# Reading mutations in a minibinder for ribosomal protein bS20

The target is bS20 from Myxococcia, a protein of the small ribosomal subunit. Its binding site is a mostly helical surface where arginines and lysines surround hydrophobic patches.

Target sequence: MATHKQALKRHRQSVGRAERNNYYKATMRTYIKAARLDLANGDKDAAGESVARVSRYLDRVASRGVIPKLRASRVKSRLNKALAAL

Starting binder, 73 residues long: MGMSEEEKEEALERIRKARKKVEEKAKELEEALLEFLKSGSKYDKVDVEIAVDDVGWALDDLLQAIRDAIDAQ

Backbone model:
């Protein structure tokens, strides 16, 4: 038996989540950029480490609902493909 | 049941802001792509890839705002 009060609570909670999500997304963007730069430089060892690190971070933020799990999987797949091509 | 008029306006404003963010990120992507097409630089290519990600994340936010409004109605 859902009520207007329950709908209002869900709305306010989603606004607060959007603000926290921006914090996590900023960190995620920084880590992805570092991994992409390592890949562009062709440094296999550095790229291996930075791709692994951001992959763990992507899994964490997806589990928190910050980004869709499918989005996290697509980014990881593209990073690993680029790593394998080095 | 559903949303009051004030709640509807808040939901629409959230959607408008998220749509505007998608437009901003799409413009940044176009600018990054133009710079890469001029330079051919691997570093400009990285900027394009980041701009693509930014559009995707802005779009996810817009779609979530819409779904939240549907669920609240």

Every structure and outcome here is computed, and none comes from a measurement.

The binder has two helices and initially engages the target through the second. Its E49, D53, D54, D60 and D61 form salt bridges, while its Y43, V46, I50 and W57 supply packing. Each design is compared with the current lead, which begins as this starting binder.

## E to Y at position 7, D to Q at position 53

Do these mutations give the target a stronger partner? No, a weaker one is predicted, and both are dropped.

Binder D53 forms a salt bridge with target R36, which neutral glutamine cannot reproduce, while binder E7 has no lasting contact. The lost charge may matter, but the design cannot be placed reliably on the target, and either mutation could contribute.

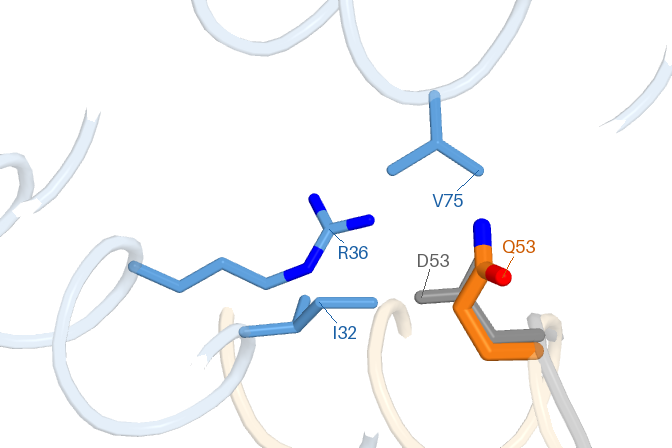
D to Q at position 53, overlaid on the earlier pose, with the old side chain gray, the new one orange and target I32, R36 and V75 blue. These views use one predicted model apiece and draw its polar contacts as dashes; the discussion ignores those that don't recur across predictions.

## G to A at position 2, R to K at position 14

Does this pair weaken the binder? No, predicted binding is about the same, and the current lead stays.

Binder position 2 makes no stable contact as either residue. Binder R14 only grazes target S14, so lysine, which keeps the charge but loses that touch, seems to sacrifice little.

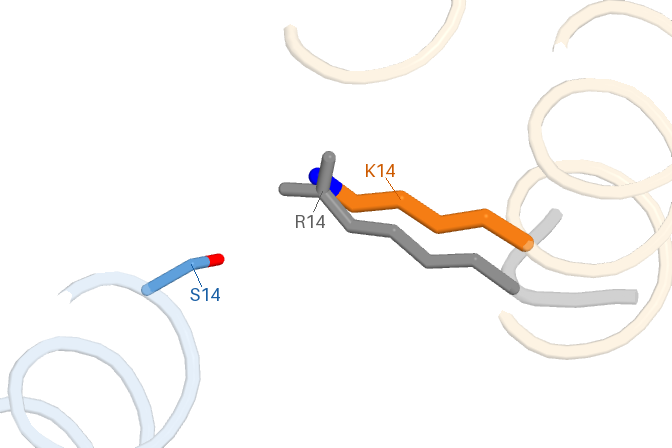
R to K at position 14, beside target S14.

## M to G at position 1, E to R at position 31

Do these mutations leave binding intact? Yes, it is essentially untouched in the prediction, and neither is kept.

Position 1 is at the binder's tip and position 31 is in its first helix. Neither engages the target before or after, which may be why even a charge reversal passes unnoticed.

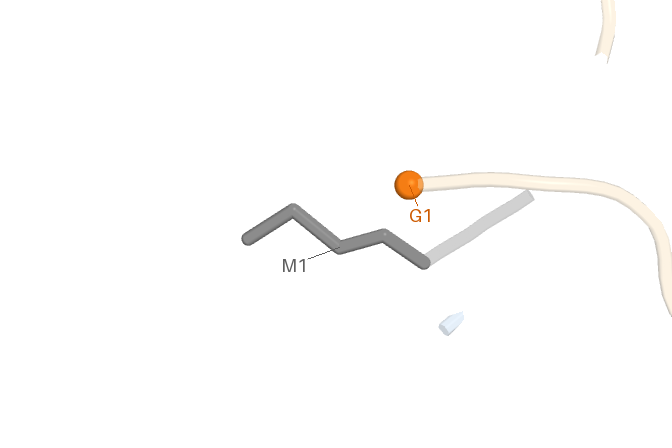
M to G at position 1, with the old binder overlaid on the new pose and no target residue near enough to draw.

## M to Y at position 3, D to P at position 54

Which way does binding move with this pair? Downward: predicted binding deteriorates, and the current lead stands.

Binder M3 has no settled contact, but binder D54 pairs with target R29. Proline removes that charge and lacks the backbone hydrogen needed in the middle of a helix. Both are plausible costs, though the design yields no trustworthy pose in which to check them.

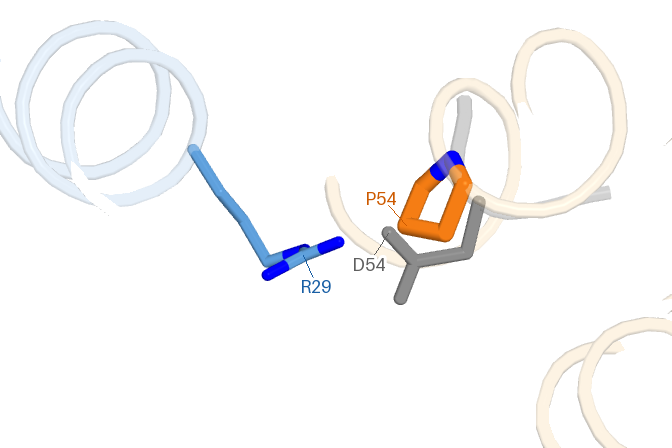
D to P at position 54, overlaid on the earlier pose beside target R29.

## W to F at position 57

Does this mutation favour or disfavour binding? It strongly favours predicted binding, and this design becomes the current lead.

The binder's tryptophan rests against target M28, R29, I32 and R71. Phenylalanine keeps these neighbours except R29 and adds target I67. The gain belongs to this mutation alone, and the smaller ring probably seats better in the hydrophobic patch.

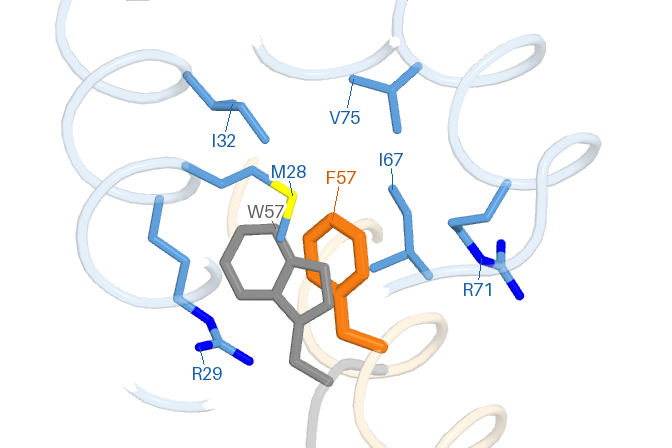
W to F at position 57, among target M28, R29, I32, I67, R71 and V75.

## A to I at position 11, I to L at position 50

Does the target gain a stronger partner here? Yes, a stronger one is predicted, and both mutations join F57 in the current lead.

Just before this change, binder I50 lies against target K33 alone. Leucine, which branches farther from the backbone, also reaches target I32 and R36. Binder position 11 has no persistent contact in either design, so leucine is the likelier contributor, although it is not tested alone.

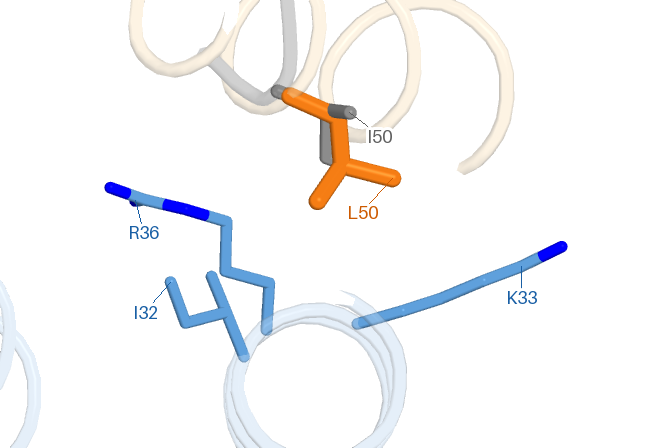
I to L at position 50, with target I32, K33 and R36.

## E to R at position 35, L to A at position 50

Do these mutations make a weaker binder? Yes, it is predicted to be far weaker, and both are discarded.

Alanine loses the leucine's packing against target I32, K33 and R36, presumably because it is too short. Binder position 35 stays out of contact, but its charge reversal could share the blame.

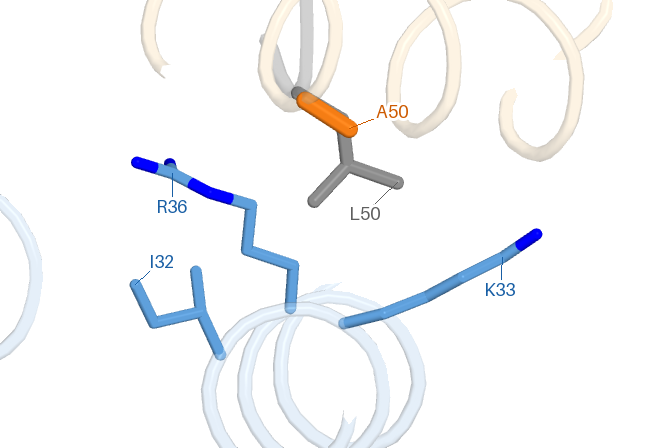
L to A at position 50, with target I32, K33 and R36.

## V to L at position 46

Does binding survive this mutation? Yes, it is computed to be essentially unchanged, and the current lead keeps valine.

Binder V46 sits against target R36 and L37, whereas leucine meets target R78 in a shifted pose. Binder D47 gains a salt bridge to target R36, but binder E49 stops packing there. Binder Y43 trades target L37 and N41 for A40, and binder K21 approaches the like charge of target R29. Gains and losses appear to cancel.

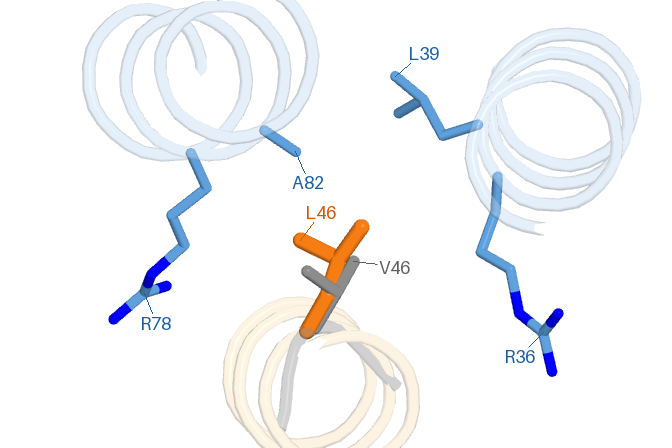
V to L at position 46, with the old binder overlaid on the new pose near target R36, L39, R78 and A82.

## E to T at position 49, F to L at position 57

In which direction does this pair take binding? Sharply downward in the prediction, so neither is retained.

Binder E49 packs and forms a salt bridge with target R36, while binder F57 covers target M28, I32, I67 and R71. Removing both a charge and a ring may undermine both regions, but the new pose is too uncertain to describe.

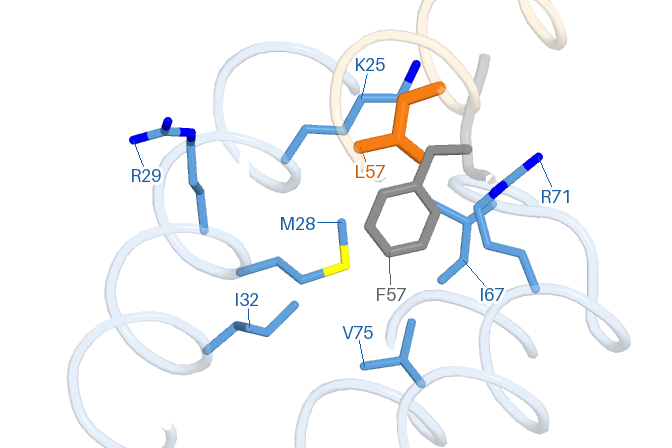
F to L at position 57, among target K25, M28, R29, I32, I67, R71 and V75.

## E to L at position 7, E to Q at position 28

Do these mutations help or hinder binding? They are predicted to help, and both enter the current lead.

Binder E7 has no regular partner, but leucine nestles against target H4, A7, L8 and H11. Elsewhere, binder R14 gains a hydrogen bond to target S14, and binder D68 packs against that serine and pairs with target R17. Binder position 28 remains out of contact, suggesting, without proof, that the hydrophobic leucine helps bring the first helix into the interface.

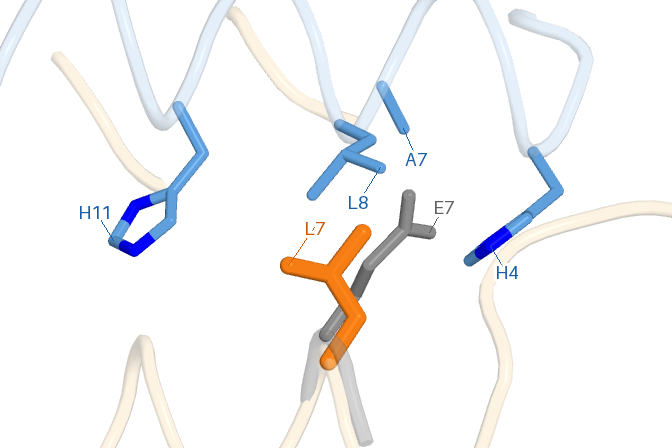
E to L at position 7, with the old binder overlaid on the new pose near target H4, A7, L8 and H11.

## G to I at position 2, G to L at position 56

Is this design a stronger partner than the current lead? No, it is modelled as an equivalent one and is set aside.

The backbone of binder G56 hydrogen-bonds to target R71, while leucine instead leans on target R71 and R74, perhaps an even exchange. Binder position 2 merely brushes the start of the target chain either way.

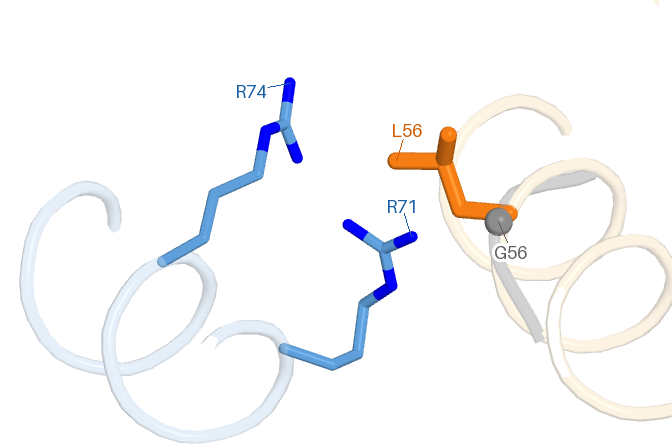
G to L at position 56, with target R71 and R74.

## K to R at position 42

Does this mutation weaken binding? No, the prediction hardly moves, and lysine stays.

Binder K42 skims target A40 and N41. Arginine makes a hydrogen bond to the backbone of that alanine, but binder Y43 loses its packing against target L37, which may offset the gain.

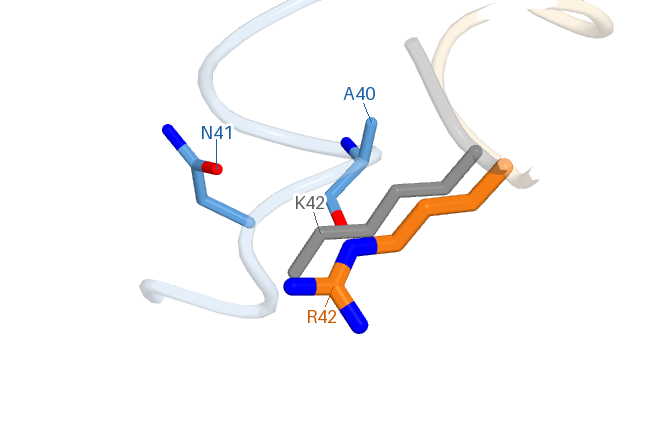
K to R at position 42, with target A40 and N41.

## D to G at position 47, L to N at position 50

Does this pair leave binding intact? Yes, predicted binding holds about level, and the current lead is unchanged.

Asparagine replaces the leucine's packing with a hydrogen bond to target R36, while binder position 47 remains unengaged. Binder K42 and Y43 gain contact with target A40 as binder V46 loses target L37. These new interactions may compensate for the missing leucine in a way the alanine design does not.

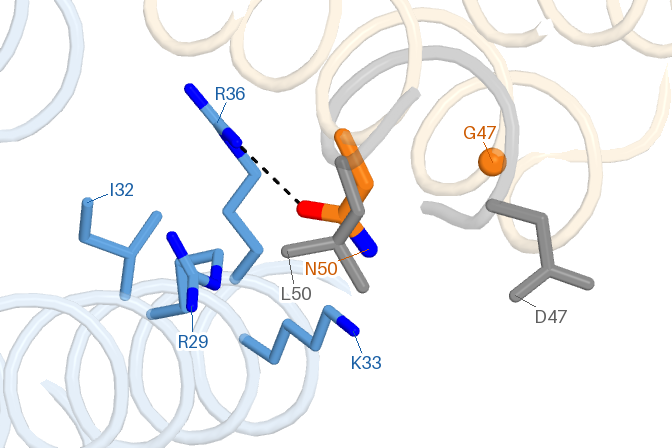
L to N at position 50 and D to G at position 47, with target R29, I32, K33 and R36.

## M to Q at position 3, D to E at position 60

Which way do these mutations shift binding? Downward: predicted binding deteriorates greatly, and both are rejected.

Glutamate preserves the aspartate's packing against target P68 and salt bridge to target R71, and adds packing on that arginine. However, binder G56 loses its backbone hydrogen bond to target R71, and binder Y43 loses target L37. Binder position 3 goes from grazing target H4 and A7 to resting on H4. The longer acid may disturb the local geometry, but the contacts do not fully explain so large a drop.

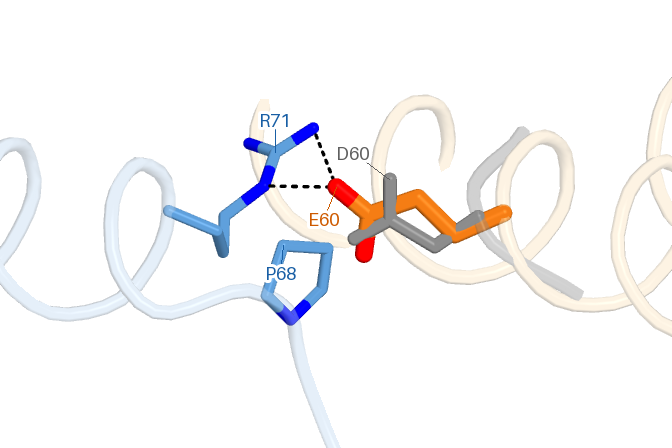
D to E at position 60, with target P68 and R71.

## M to I at position 1, F to Y at position 57

Does this pair favour or disfavour binding? It heavily disfavours predicted binding and is not carried forward.

In the current lead, binder F57 contacts target M28, I32 and R71. Tyrosine exchanges I32 for target I67, while binder K42 gains packing on target A40. Binder position 1 touches only lightly throughout. A likely cost is placing a polar hydroxyl in a hydrophobic patch.

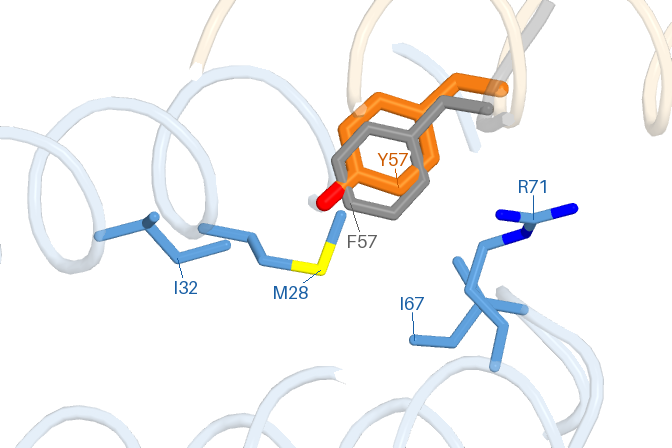
F to Y at position 57, with target M28, I32, I67 and R71.

## M to D at position 1, F to Y at position 57

Does this combination give the target a stronger partner? No, a far weaker one is predicted, and the current lead stays.

Binder D1 finds no stable partner. Binder Y57 retains target M28 and R71, but both it and binder L50 lose target I32. Binder D68 also loses its salt bridge to target R17, although binder K42 again gains target A40. Large drops with different residues at position 1 point toward the shared tyrosine.

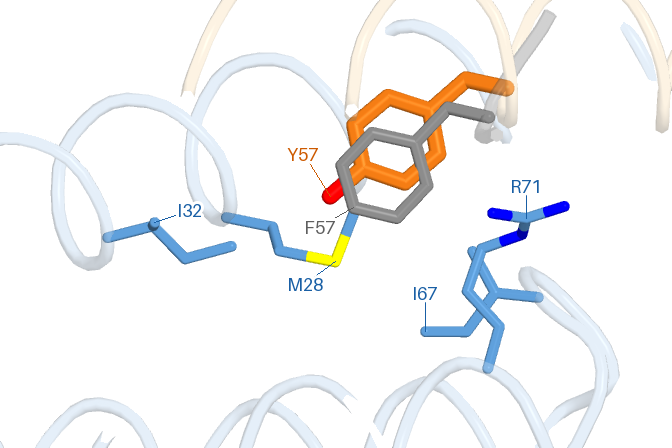
F to Y at position 57 in this design, with target M28, I32, I67 and R71.

## What this target wants from a binder

The best design overall carries E to L at position 7, A to I at position 11, E to Q at position 28, I to L at position 50 and W to F at position 57. It is predicted to bind far better than the start, with a confidently modelled interface.

Its sequence: MGMSEELKEEILERIRKARKKVEEKAKQLEEALLEFLKSGSKYDKVDVELAVDDVGFALDDLLQAIRDAIDAQ

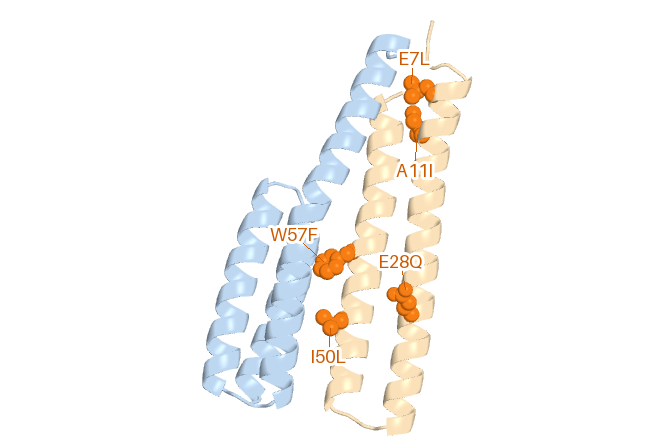
The whole final complex, with the target pale blue, the binder pale orange and side chains that differ from the start as orange spheres.

The predictions favour phenylalanine at binder position 57, against target M28, I32 and R71. At binder position 50 they favour a side chain that reaches target R36: leucine packs there, and a design with hydrogen-bonding asparagine fares similarly. Binder Y43 and V46 extend the packing to target L37, while in the first helix, hydrophobic L7 and I11 meet the region around target H11.

The favoured design also matches target bases with binder acids: E49 and D53 with target R36, D54 with target R29, D60 with target R71, D61 with target K25 and D68 with target R17.

The predictions argue against tryptophan, tyrosine or leucine at binder position 57, alanine at 50, proline at 54, removing the charge at 49 or 53, and lengthening the acid at 60. Apart from tryptophan, each warning comes from paired mutations and remains an inference.